# Mutating a helical minibinder against a Flavobacteriales HEPN domain protein

The site on the pEK499-p136 HEPN domain-containing protein from Flavobacteriales posed a problem of mixed chemistry. Its helices placed aromatic and aliphatic side chains among acidic ones, so a binder had to cover greasy surface without leaving nearby charges stranded. All structures here were modelled, and every verdict on binding came from a predicted interface score, not from measurement.

Target sequence: MDDKKIIDDRISTKLSDVNNLNVSEIRSHIIVTINQFEYYCSLILLSYFEPKKDKEYDFVKVLLNGSIIGFGGKVKLLRSLSIIDEDEFSRLMQLANIRNGFAHSLHFETLNEDNNMENGEITTKLQHSLEILSNKGEIELKNMKEWFEIFMEKSDYFLYWLPQVYEDYRINGEIRKVNKQDNYRIHK

Starting binder sequence: MDFEFDEDMSFDEFQERMNDFLQAILEAARDPDTDDHEVYDLFRRFSRLFRKYKRRVKPTMSLREKMLFNQFWMNMPEEYIEAFLKR

Computed backbone of the complex, before any changes:
Amino acid sequence: MDDKKIIDDRISTKLSDVNNLNVSEIRSHIIVTINQFEYYCSLILLSYFEPKKDKEYDFVKVLLNGSIIGFGGKVKLLRSLSIIDEDEFSRLMQLANIRNGFAHSLHFETLNEDNNMENGEITTKLQHSLEILSNKGEIELKNMKEWFEIFMEKSDYFLYWLPQVYEDYRINGEIRKVNKQDNYRIHK
Amino acid sequence: MDFEFDEDMSFDEFQERMNDFLQAILEAARDPDTDDHEVYDLFRRFSRLFRKYKRRVKPTMSLREKMLFNQFWMNMPEEYIEAFLKR
Repeated sequence: MDDKKIIDDRISTKLSDVNNLNVSEIRSHIIVTINQFEYYCSLILLSYFEPKKDKEYDFVKVLLNGSIIGFGGKVKLLRSLSIIDEDEFSRLMQLANIRNGFAHSLHFETLNEDNNMENGEITTKLQHSLEILSNKGEIELKNMKEWFEIFMEKSDYFLYWLPQVYEDYRINGEIRKVNKQDNYRIHK
Repeated sequence: MDFEFDEDMSFDEFQERMNDFLQAILEAARDPDTDDHEVYDLFRRFSRLFRKYKRRVKPTMSLREKMLFNQFWMNMPEEYIEAFLKR
């Protein structure tokens, strides 16, 4: 029994190898991440508008309900209120587009052979792809690992920044306000 | 609370210490006599320590490790946020 447990622990560790990502885990992680970003957007909007105490539940749970105003809509609200700048808006909208691609697109698997010319060894690699309809109306195949890497890089900043914006308002009463004229680089 | 982490601190050891810190934050957030400023200062310290450790280990992380690390951050109890909203 002890030897089997030791072997099973080693097998489990090998199967959890970081290079072998589960498609379901990737989709779940992206959805959960965007849902958390949406939650903080709602908290920031709550802090900005300061509804009466007895209206806060209705404001967050009804008006800002995801089925009425989704993540993209809340990001647009933050932009319209000058809480985020044009670069932050574009980056958050890119994350929303990646989430939509993972949530709605068909997943395809392909097997690619890699022939090592030094020793003649042939290896087979499983490649996961998403079928995406582009803005130009063309069907594109996107590599899932590459899309997930882009998502991880672009989301990393906001994991900490969005809570910070909310906390800065709640503690210091400082509502972040981006000057739209400064964003135009009007140094003539 | 004096939080320093060793250059060789494992992720498991880091998780344990940060979970203890999070419990202290939750206790403060649920105590109506604790000032709002004090609660937010604790969470800011938590966030800075988390980011400092992540920056140190990020160059060696695989994609899966980055995912698991972010999941640990995002598993911050919703109870803290909801408790704070009720203050």

The 87-residue binder met the target mainly through its second and third helices. Every mutation was in the binder, and each candidate was built on the running best and compared with it.

## Methionine 74 to serine, tyrosine 80 to isoleucine

This candidate scored far below the starting design. Met74, in the third helix, had lain against target Val32, Thr33, Gln36 and Leu159, whereas the small, polar serine reached only Gln36. Position 80 lost its faint touch on target Glu167, and the binder shifted. Uncovering the patch beneath Met74 was a plausible cost, although the two mutations were not separated.

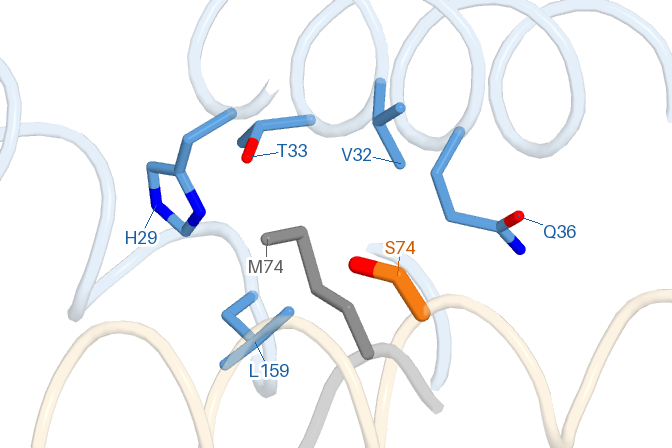
Methionine 74 to serine beside target Val32, Thr33, Gln36 and Leu159, with the old side chain gray, the new one orange and target residues blue. These views use one predicted model apiece and draw its polar contacts as dashes; the text counts only contacts that most of the models share.

## Lysine 58 to tyrosine, asparagine 70 to phenylalanine, tryptophan 73 to isoleucine

Predicted binding was greatly reduced. Phe70 touched more of the target than asparagine had, but Tyr58 gave up a salt bridge to target Asp156. Ile73 lacked the ring NH for tryptophan's hydrogen bond to the backbone of target Leu159, and it no longer reached target Tyr160. The added nonpolar contact apparently could not repay these losses.

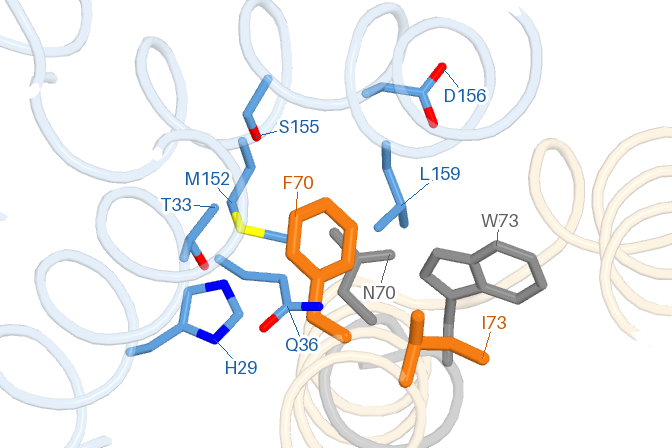
Asparagine 70 to phenylalanine and tryptophan 73 to isoleucine near target His29, Thr33 and Leu159.

## Arginine 44 to phenylalanine, phenylalanine 69 to glutamate, leucine 85 to isoleucine

The candidate was far inferior by the score, and its placement was too uncertain for contacts to be read. Phenylalanine could not replace the salt bridge from Arg44 to target Asp168, and Glu69 added negative charge near an acidic surface. Either might have hurt, as might reshaping Leu85, which had rested on target Leu43.

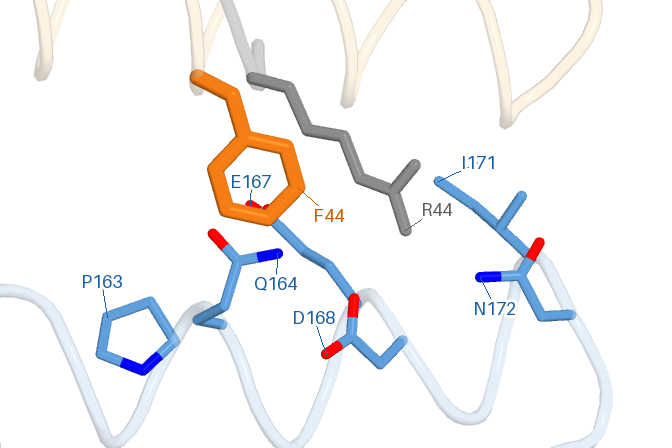
Arginine 44 to phenylalanine, laid onto the earlier design's pose, near target Glu167 and Asp168.

## Glutamine 71 to leucine, leucine 85 to lysine

Together these mutations were predicted to impair binding severely. Leu71 still touched target His29 but could not hydrogen-bond to it as glutamine had. Lys85 left target Leu43 and found no lasting partner. A polar contact and a nonpolar one had each received the opposite chemistry, which probably explained the result.

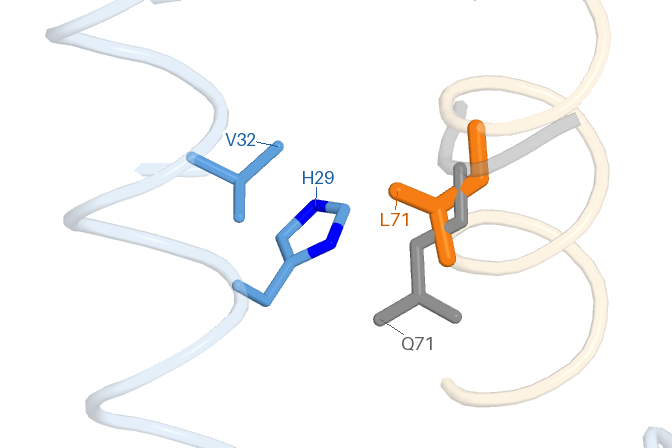
Glutamine 71 to leucine beside target His29 and Val32.

## Tyrosine 40 to histidine, methionine 76 to asparagine, tyrosine 80 to lysine

Predicted binding was reduced. Binder Tyr40, in the second helix, had covered target Glu167, Arg170 and Ile171, but none of the new side chains held a stable contact. As the binder moved, its His37, Phe43 and Arg44 also lost their partners, suggesting that this end of the interface had loosened.

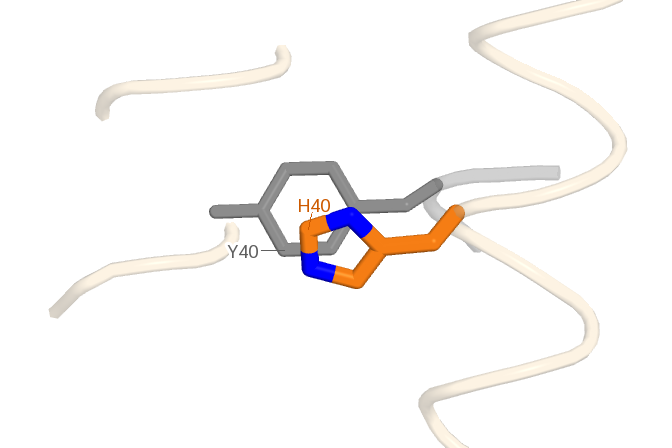
Tyrosine 40 to histidine, with the old binder laid onto the new pose and no target residue near enough to draw.

## Arginine 64 to lysine, asparagine 70 to methionine

This pair scored below the running best. Lys64 preserved arginine's salt bridge to target Glu25 and its packing on target Leu21. Met70 kept asparagine's contact with target Leu159 and added target Met152. The pose moved, but the contacts did not explain the decline.

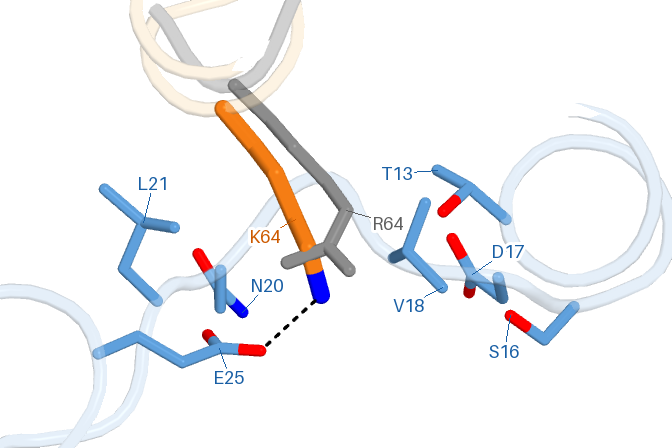
Arginine 64 to lysine near target Leu21 and Glu25.

## Lysine 54 to arginine, arginine 64 to leucine, glutamate 82 to methionine

The result was inferior by the score. Arg54 retained the salt bridge to target Asp156 and added a hydrogen bond to target Tyr160. Leu64, however, left target Leu21 and Glu25 for Ser16, and Met82 exchanged a hydrogen bond to target Tyr39 for packing on target Tyr57 and Lys61. The lost polar contacts may have outweighed the gains.

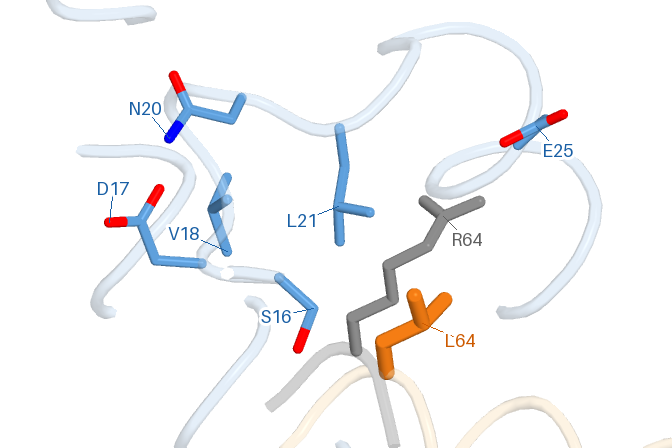
Arginine 64 to leucine near target Ser16, Leu21 and Glu25.

## Phenylalanine 43 to arginine, asparagine 70 to tryptophan

Predicted binding fell sharply. Arg43 formed a salt bridge with target Glu167, where phenylalanine had only packed, and Trp70 spread from target His29 to Leu159. Yet the binder shifted and its Arg44 lost target Asp168. The bulky indole may have acted as a wedge, or the ring at 43 may have been needed to seat the second helix.

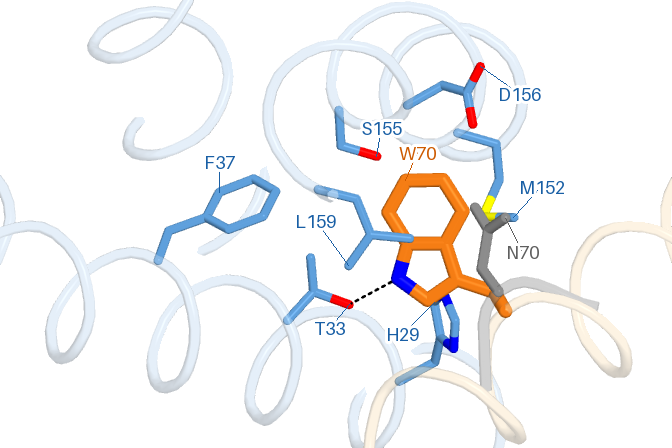
Asparagine 70 to tryptophan among target His29, Met152, Ser155, Asp156 and Leu159.

## Methionine 74 to isoleucine

Predicted binding was essentially unchanged, and the starting design remained the running best. Isoleucine lost target Val32 but kept Thr33, Leu159 and Gln36, including the backbone hydrogen bond to the last. The patch thus seemed to accept another nonpolar side chain of similar size.

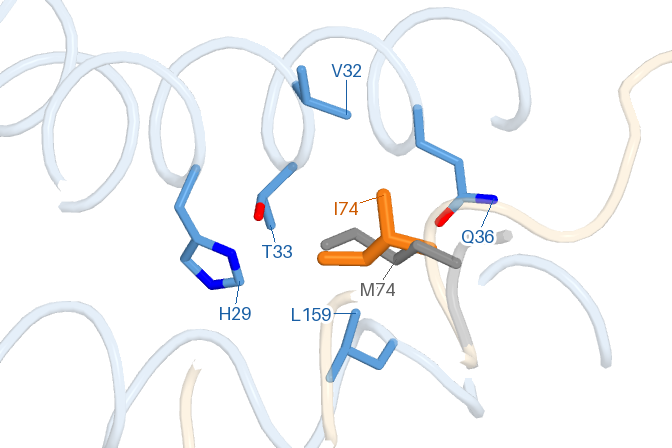
Methionine 74 to isoleucine beside target Val32, Thr33, Gln36 and Leu159.

## Leucine 85 to valine

This mutation was predicted to improve binding, and the candidate became the running best. The shorter valine, late in the third helix, left target Leu43 and only grazed target Tyr166 and Arg170. In the adjusted pose, binder Tyr40 hydrogen-bonded to target Asp168, Pro77 met target Pro163, and Tyr80 settled on target Glu167. The benefit therefore seemed indirect, with a smaller side chain letting other residues seat better.

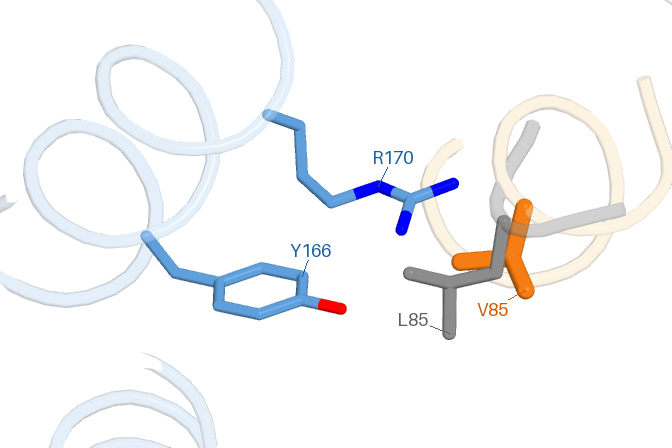
Leucine 85 to valine, with the old binder laid onto the new pose, near target Tyr166 and Arg170.

## Aspartate 36 to phenylalanine

The candidate scored below the new running best. Phenylalanine packed on target Ile171, which aspartate had only brushed. Elsewhere, binder Tyr40, Pro77 and Ile81 lost target Glu167, Pro163 and Tyr166, respectively. A nonpolar gain at the rim appeared to have cost more central packing.

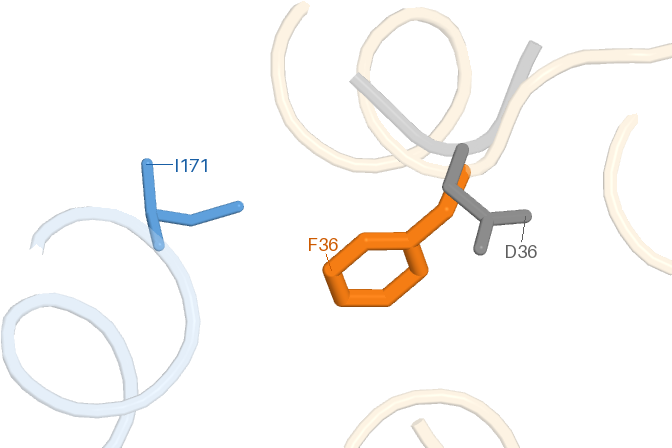
Aspartate 36 to phenylalanine, with the old binder laid onto the new pose, beside target Ile171.

## Tyrosine 40 to arginine, leucine 63 to tyrosine

Predicted binding was improved, and both mutations were carried forward. Arg40 traded tyrosine's contacts with target Glu167, Asp168 and Ile171 for a hydrogen bond to target Asn172. Tyr63, at the start of the third helix, kept target Phe148 and Glu149, lost Lys145, and reached Val18, Leu21 and Met152. A broad ring plausibly suited that largely nonpolar patch, and arginine the acidic far end, but their shares could not be separated.

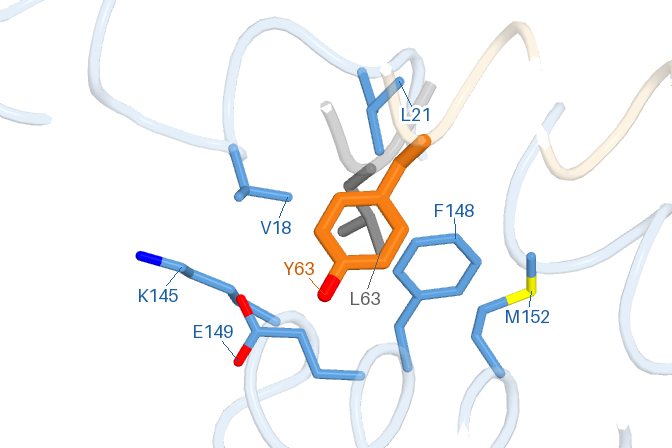
Leucine 63 to tyrosine among target Val18, Leu21, Phe148 and Met152.

## Arginine 64 to lysine, methionine 74 to leucine, glutamate 78 to lysine

This combination was predicted to impair binding. Leu74 reproduced methionine's contacts, by then with target Gln36, Phe37, Tyr40 and Leu159. Lys64 kept the salt bridge to target Glu25 but lost target Leu21, while Lys78 lost hydrogen bonds to target Tyr39 and Tyr40. New hydrogen bonds from binder Gln71 and Asn75 apparently did not compensate.

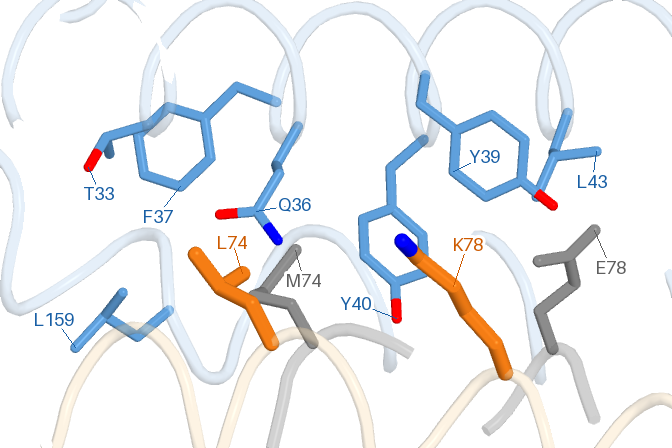
Methionine 74 to leucine and glutamate 78 to lysine near target Gln36, Tyr39, Tyr40 and Leu159.

## Arginine 64 to methionine, proline 77 to valine, phenylalanine 84 to valine

The candidate was superior by the score and became the running best. Met64 packed on target Glu25, so the salt bridge there proved dispensable in this combination. Val77 kept target Pro163 and added target Tyr40, while the smaller Val84 moved from target Ile171 to Arg170. As the binder shifted, its Asp36 paired with target Arg170 and its His37 regained target Ile171. Replacing proline also restored a backbone NH, which may have steadied the third helix, though no mutation was tested alone.

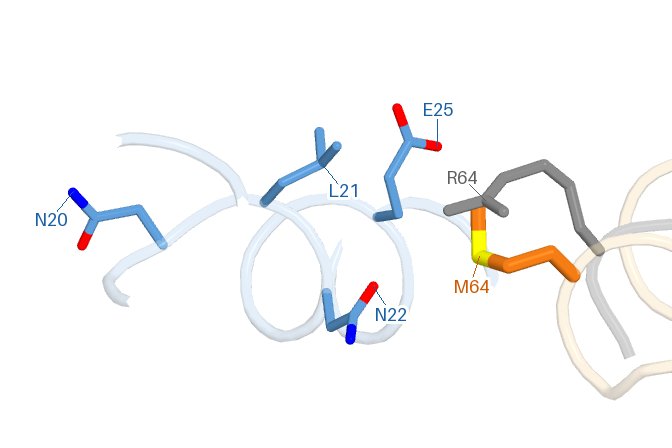
Arginine 64 to methionine near target Leu21, Asn22 and Glu25.

## Methionine 67 to lysine, valine 77 to proline

Predicted binding dropped steeply, and no reliable pose emerged. Met67 had nestled among target Glu25, Ile26, His29 and Phe148, where a charged amine would probably be costly to bury. Proline had been tolerated at 77 earlier, making lysine the likelier cause, although losing Val77's packing could have contributed.

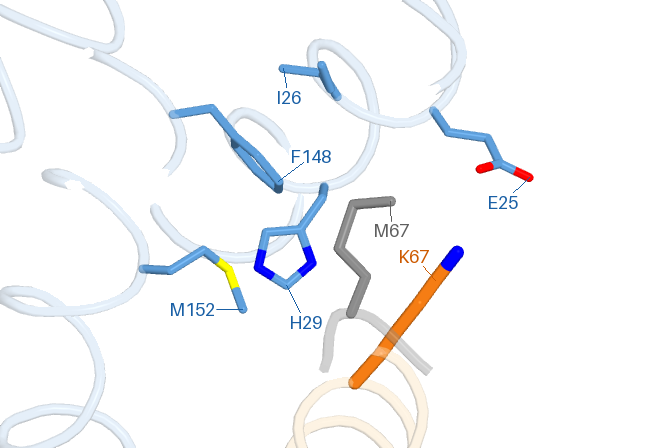
Methionine 67 to lysine among target Glu25, Ile26, His29 and Phe148.

## Phenylalanine 43 to alanine, valine 77 to leucine

This candidate scored far below the running best. Leu77 kept valine's contacts with target Tyr40 and Pro163, but Ala43 was too short to reach Pro163 as phenylalanine had. The binder shifted, and its Asp36 and His37 came away from the target. Loss of the ring was the more evident explanation, though it was not isolated.

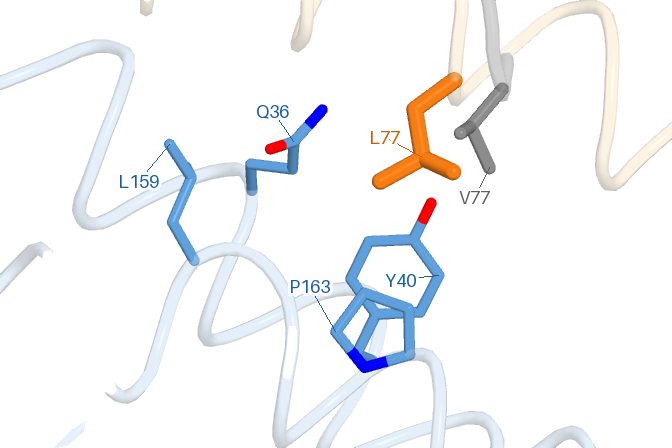
Valine 77 to leucine, with the old binder laid onto the new pose, near target Tyr40 and Pro163.

## The overall best design

The best design carried Arg40, Tyr63, Met64, Val77, Val84 and Val85. It scored far above the start, with a confidently predicted interface.

Final binder sequence: MDFEFDEDMSFDEFQERMNDFLQAILEAARDPDTDDHEVRDLFRRFSRLFRKYKRRVKPTMSYMEKMLFNQFWMNMVEEYIEAVVKR

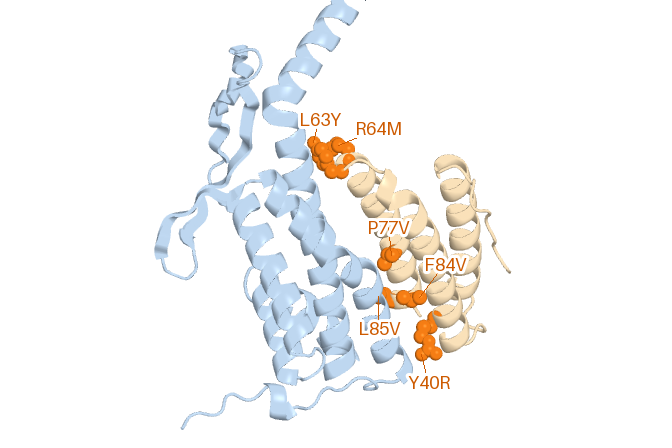
The whole final complex, with the target pale blue, the binder pale orange and side chains that differ from the start as orange spheres.

## What this target wants from a binder

The predictions favored a largely nonpolar third helix. Tyr63 and Met67 covered target Ile26 and Phe148, methionine or isoleucine at 74 covered target Thr33 and Leu159, and valines at 77, 84 and 85 fitted the stretch from target Pro163 to Arg170. Within this face, Gln71 hydrogen-bonded to target His29 and Trp73 to the backbone of target Leu159.

On the second helix, the favored design placed aromatic rings and complementary charges side by side. Phe43 and Phe50 rested on target Pro163 and Tyr160. Arg40 and Arg44 paired with target Asp168, Lys54 with target Asp156, and Asp36 with target Arg170.

The predictions disfavored phenylalanine at 36. They also disfavored candidates with bulky residues at 70, lysine at 64, 67 or 85, serine at 74, or replacements for Phe43, Arg44, Gln71 or Trp73, although these mutations always came with others. Extra contact at one position was a poor guide to predicted binding, which seemed to depend more on how the two helices seated together.